# A minibinder for an archaeal DUF1874 domain protein

A leucine at the start of a helix was the landmark of this site on an archaeal DUF1874 domain-containing protein. Around it lay other hydrophobic side chains, bordered by polar and charged ones. The binder was a 74-residue, three-helix miniprotein. All structures and binding outcomes described here were computed, and none came from an assay.

Target sequence: MARYLLSALITPFPPTENKATFEIERISLPTAKRWVEEGFVSAVGHESTASLLATLLGVEVPVNRVQVFLKPNDEALAVQFLVRLQEGQVLTLHQLVQLYDEGKIQFVLIRRLV

Starting binder: QRFSEKELARMMINLVLEMRDIPPGELSDERFEKYKEKQQLIKEQSGNLSEEYKEDYKWFNRVVDKYFAEYAAQ

Initially, the binder's Ala9, Met12, Tyr53, Asp56 and Trp59 surrounded that leucine, target Leu93. The binder's first helix also ran past target Thr55, Val97 and Tyr100, with its Arg20 forming a salt bridge to target Asp101. Each mutant was made from the working design, the best so far, and compared with it.

## Phenylalanine in place of Trp59

Phenylalanine in place of Trp59, in the binder's third helix, was expected to help binding. The smaller ring still lay against target Leu93, His94 and Val97, but gave up the hydrogen bond to His94. Elsewhere, binder Arg10 gained a hydrogen bond to target Thr55, while binder Asn14 lost its bond to target Lys33. Less bulk may have let the helices settle more favorably. This mutant became the working design.

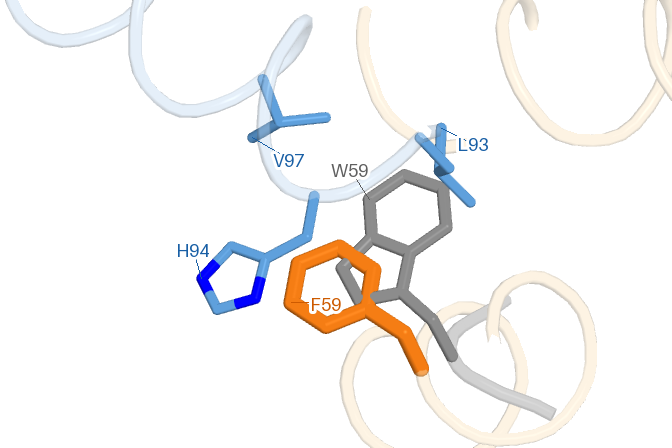
Phenylalanine (new, orange) in place of binder Trp59 (old, gray), with target Leu93, His94 and Val97 in blue. In every panel, a dashed line is a polar contact in that particular model; the text counts only contacts that most of the models share.

## Aspartate in place of Asn14

With aspartate in place of Asn14, in the first helix, the mutation was expected to hurt greatly. Asparagine had only grazed target Lys33, Thr55 and Leu56. Aspartate formed a salt bridge with Lys33, but binder Arg10 lost its hydrogen bond to Thr55. A negative charge may have been unwelcome near the target's backbone carbonyls. The mutant was dropped.

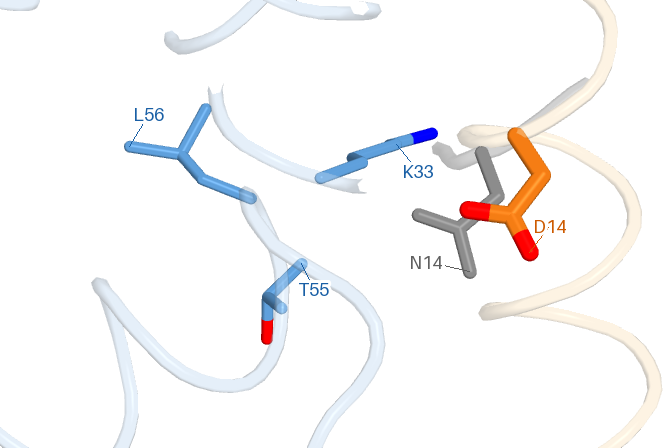
Aspartate in place of binder Asn14, with target Lys33, Thr55 and Leu56.

## Valine in place of Ile13

Valine in place of Ile13, in the first helix, was expected to make little difference. Both branched side chains nestled against target Thr55, Leu93 and Leu96, so isoleucine's extra carbon seemed dispensable. The working design kept isoleucine.

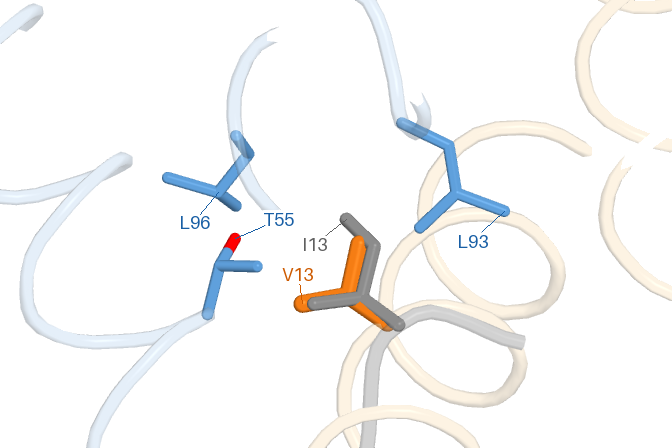
Valine in place of binder Ile13, with target Thr55, Leu93 and Leu96.

## Glutamine in place of Asn14

Putting glutamine in place of Asn14 was expected to help. Where asparagine had only brushed the target, glutamine hydrogen-bonded to the backbone of target Thr55. The longer amide probably supplied the necessary reach and, unlike aspartate, could donate a hydrogen bond. It joined Phe59 in the working design.

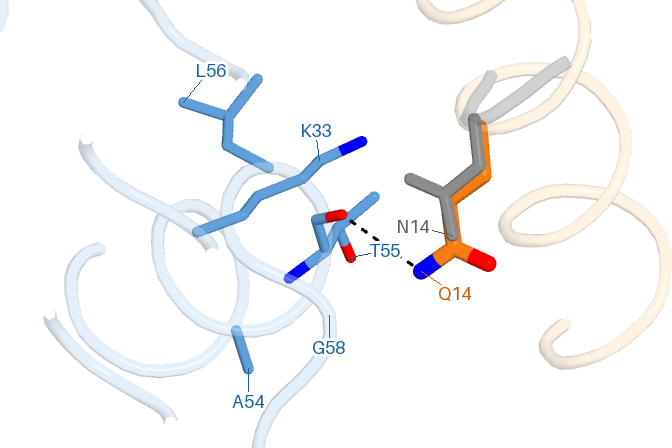
Glutamine in place of binder Asn14, with target Lys33, Thr55 and Leu56.

## Mutations at Gln14, Val16, Leu17 and Phe59

This mutant had methionine in place of Gln14, isoleucine in place of Val16, valine in place of Leu17 and tyrosine in place of Phe59. The set was expected to hurt severely and was discarded. No reliable binding arrangement emerged. Methionine could not replace glutamine's backbone bond, and the other mutations altered side chains facing target Val97, Leu29, Tyr100 and Leu93, but none could be blamed individually.

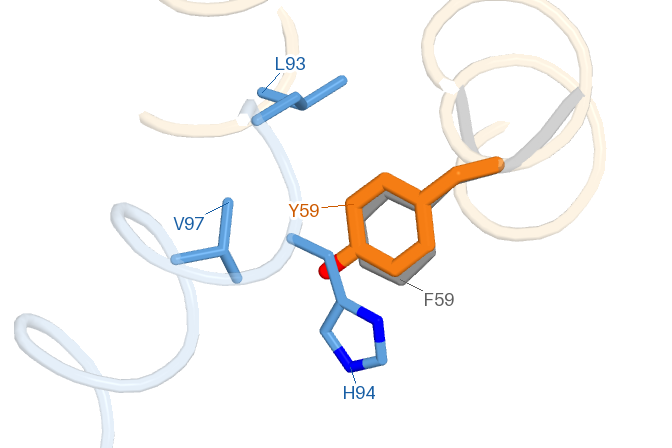
Tyrosine in place of binder Phe59, laid onto the earlier design's pose, with target Leu93, His94 and Val97.

## Glutamate in place of Asp56

Glutamate in place of Asp56, in the third helix, was expected to hurt considerably. Aspartate had rested against target Thr92 and Leu93 and hydrogen-bonded to the Leu93 backbone. Glutamate kept that bond and added one to the target His94 backbone, but lost the packing against Leu93. The shorter acid may have capped this target helix more snugly, and it stayed.

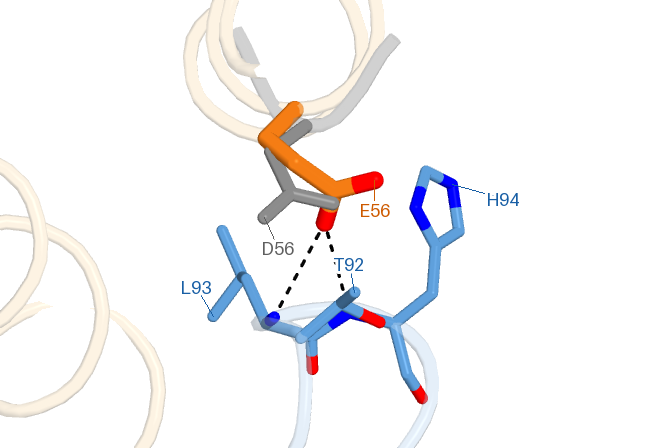
Glutamate in place of binder Asp56, with target Thr92, Leu93 and His94.

## Lysine in place of Arg20

Lysine in place of Arg20, in the first helix, was expected to hurt badly. Both residues lay against target Tyr100 and formed a salt bridge with Asp101, so the contacts did not explain the loss. Arginine's flat guanidinium group may have suited the ring and carboxylate better. Arginine was retained.

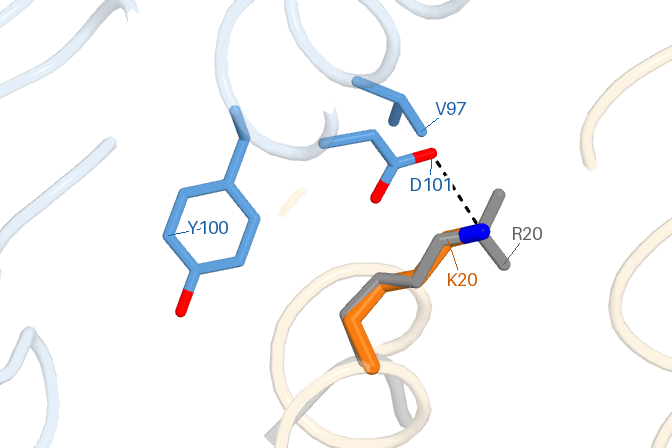
Lysine in place of binder Arg20, with target Val97, Tyr100 and Asp101.

## Arginine in place of Lys34

With arginine in place of Lys34, in the second helix, predicted binding was essentially unchanged. Neither residue made lasting contact with the target, and the charge was conserved. Lysine stayed.

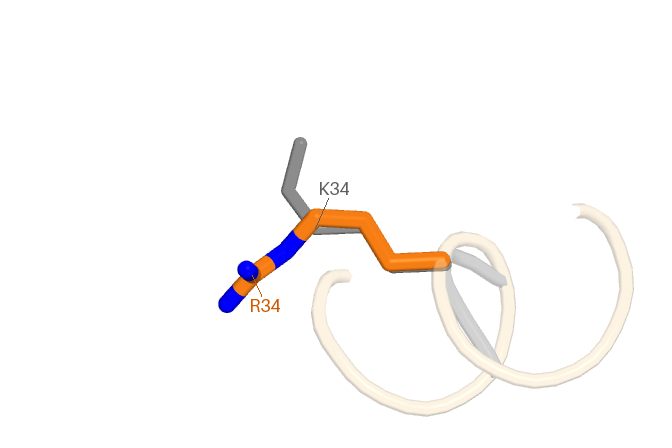
Arginine in place of binder Lys34, with no target residue close enough to draw.

## Arginine in place of Gln39

Arginine in place of Gln39, also in the second helix, was expected neither to help nor to hurt. It added a positive charge, but neither side chain engaged the target. The mutation was not kept.

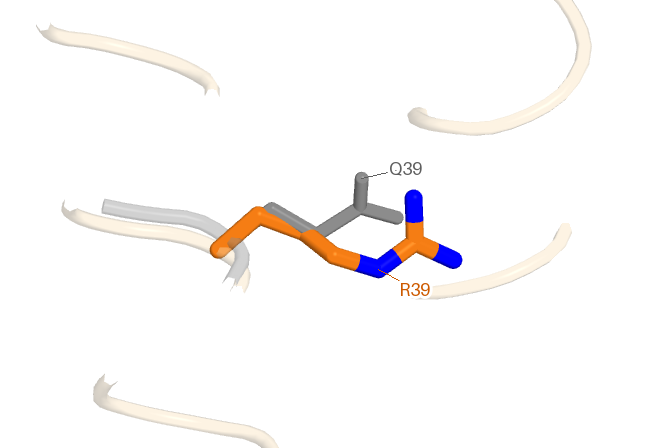
Arginine in place of binder Gln39, with no target residue close enough to draw.

## Methionine in place of Phe60

Methionine in place of Phe60, in the third helix, was expected to hurt greatly. Phenylalanine had only skimmed target Leu93, yet without it the binder could not be placed with confidence. The ring may have braced the binder's own helices, and it was retained.

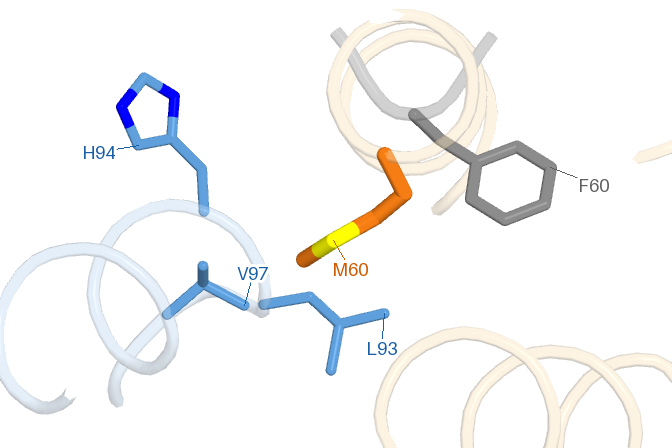
Methionine in place of binder Phe60, with target Leu93, His94 and Val97.

## Threonine in place of Met12

A mutant with threonine in place of Met12, in the first helix, was expected to suffer a large loss of binding. Methionine's light contact with target Leu93 vanished. Binder Arg10 and Gln14 gained polar contacts, but Arg10 lost its bond to target Thr55, Ile13 left target Leu96, and Asp56 left target Thr92. Threonine, short and a poor helix former, may have disturbed the interface's support. Methionine stayed.

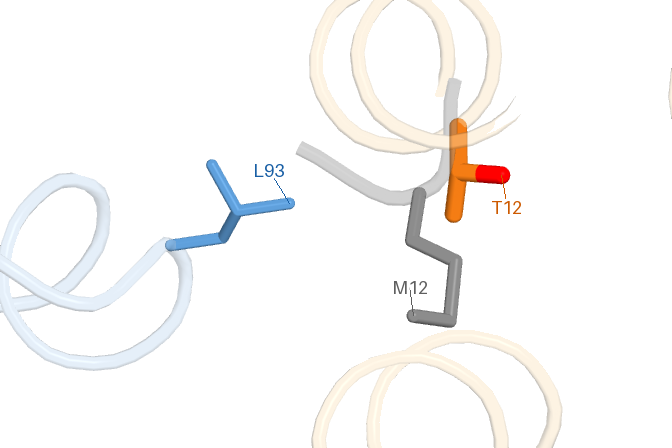
Threonine in place of binder Met12, with target Leu93.

## Mutations at Ile13, Arg62, Glu70 and Ala72

Valine in place of Ile13 came with glutamine in place of Arg62, alanine in place of Glu70 and glutamate in place of Ala72. Together they were expected to help. Valine kept isoleucine's partners, and the other positions, all in the third helix, had no stable target contact before or after. Binder Gln14 gained hydrogen bonds to target Lys33 and the Leu56 backbone. Valine alone had been neutral, and the source of the gain remained unresolved. All four mutations entered the working design.

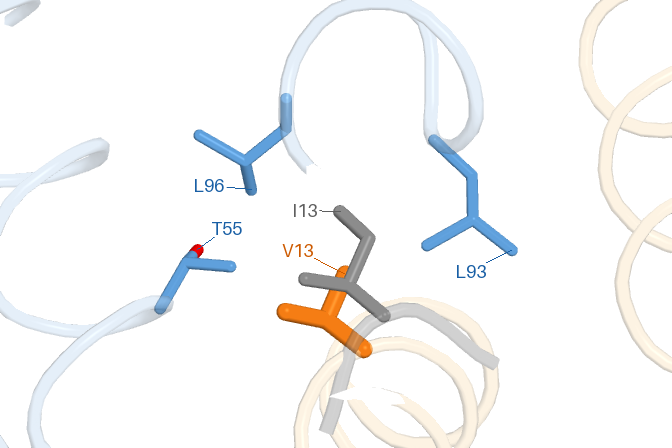
Valine in place of binder Ile13, with target Thr55, Leu93 and Leu96.

## Mutations at Glu5, Ala9, Arg20 and Leu27

Asparagine in place of Glu5, glycine in place of Ala9, lysine in place of Arg20 and alanine in place of Leu27 were together expected to hurt sharply. Lysine kept the salt bridge to target Asp101 but lost contact with Tyr100. Glycine, which can loosen a helix, grazed target Leu93, and positions 5 and 27 stayed outside the interface. Lysine was a plausible contributor, given its earlier result alone. The set was dropped.

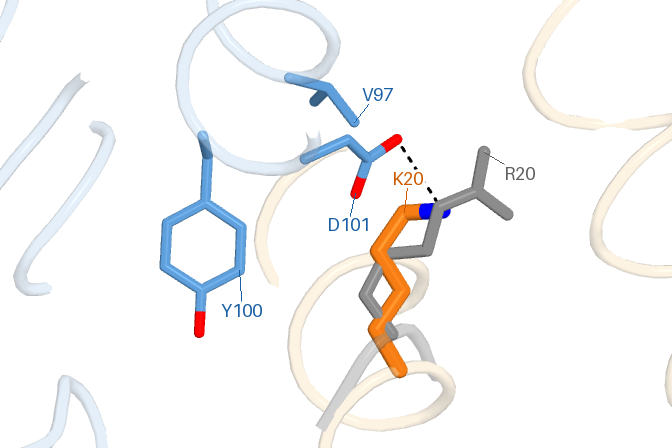
Lysine in place of binder Arg20, with target Val97, Tyr100 and Asp101.

## Mutations at Glu18, Arg20, Glu37 and Ala70

This mutant combined aspartate in place of Glu18, lysine in place of Arg20, arginine in place of Glu37 and glutamate in place of Ala70. The combination was expected to hurt heavily and was not kept. Aspartate turned a glancing contact with target Lys33 into a salt bridge, while lysine again left target Tyr100. Positions 37 and 70 remained outside the interface. Despite some gains elsewhere, binder Val13 and Val16 lost their packing against target Leu96 and Val97, respectively. Lysine was again a suspect, though not isolated here.

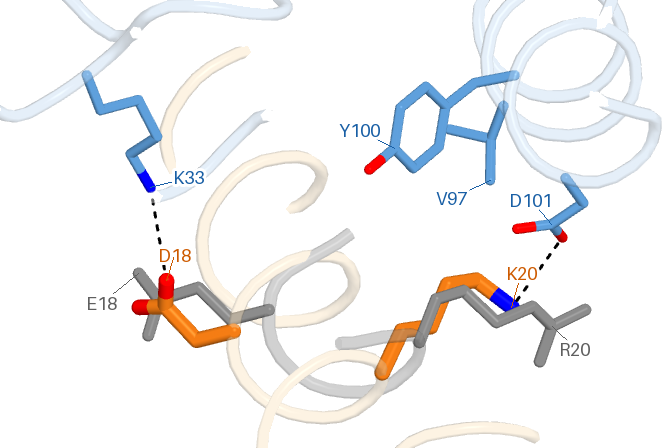
Lysine in place of binder Arg20 and aspartate in place of Glu18, with target Lys33, Tyr100 and Asp101.

## Mutations at Arg10, Val13, Asp56 and Phe59

With alanine in place of Arg10, leucine in place of Val13, serine in place of Asp56 and isoleucine in place of Phe59, the changes were expected to hurt a great deal. The binder found no dependable position. Alanine removed the side chain bonded to target Thr55, and the rest reshaped the cluster around target Leu93, though their effects could not be separated. The mutant was discarded.

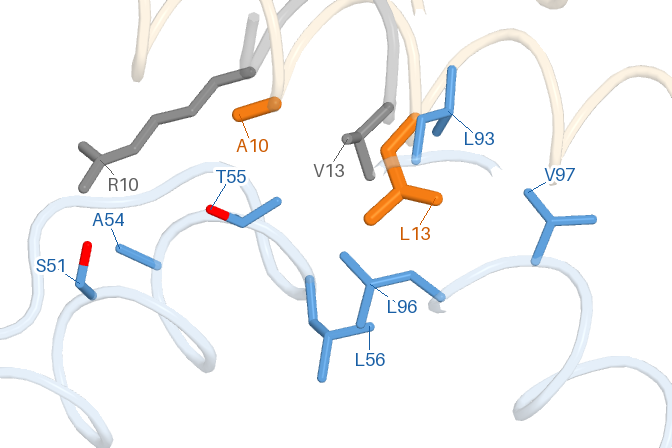
Leucine in place of binder Val13 and alanine in place of Arg10, with target Thr55, Leu93 and Leu96.

## Mutations at Arg10, Val16, Leu17 and Asp21

Lysine in place of Arg10, phenylalanine in place of Val16, methionine in place of Leu17 and glutamate in place of Asp21 were jointly expected to hurt severely. The original residues had met target Thr55, Val97, Leu29, Pro30 and Tyr100, whereas the mutant's placement was too uncertain to assign contacts. Phenylalanine may have crowded Val97, but it was not tried alone. None was kept.

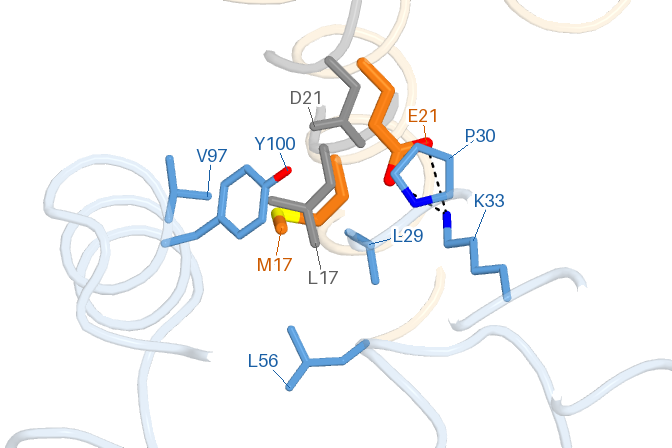
Methionine in place of binder Leu17 and glutamate in place of Asp21, with target Leu29, Pro30 and Tyr100.

## The resulting design

The best design carried Val13, Gln14, Phe59, Gln62, Ala70 and Glu72. It was predicted to bind far better than the starting binder, with a confidently modelled interface.

Final binder: QRFSEKELARMMVQLVLEMRDIPPGELSDERFEKYKEKQQLIKEQSGNLSEEYKEDYKFFNQVVDKYFAAYEAQ

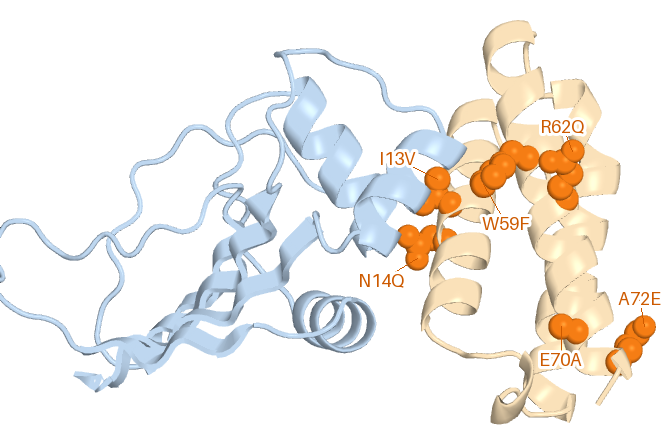
The final complex, with the target pale blue, the binder pale orange and side chains differing from the start as orange spheres.

## What the target wanted

The predictions favored a compact hydrophobic center: binder Phe59 against target Leu93 and His94, and valine or isoleucine at binder position 13 against target Thr55, Leu93 and Leu96. Binder Val16 covered target Val97, and Leu17 met target Leu29 and Tyr100, although neither was varied alone. Binder Met12 and Phe60 mattered despite little direct contact.

Around that center, the predictions favored a long neutral amide at binder position 14 for the target's Thr55 and Leu56 backbone, a short acid at 56 for the Leu93 backbone, and arginine at 20 for Tyr100 and Asp101. Binder Arg10 and Asp21 added hydrogen bonds to target Thr55 and Tyr100, respectively. The binder substitutions to avoid, by these predictions, were aspartate at 14, lysine at 20, glutamate at 56, threonine at 12 and methionine at 60. Neither conserving a charge nor adding a salt bridge was enough to preserve predicted binding.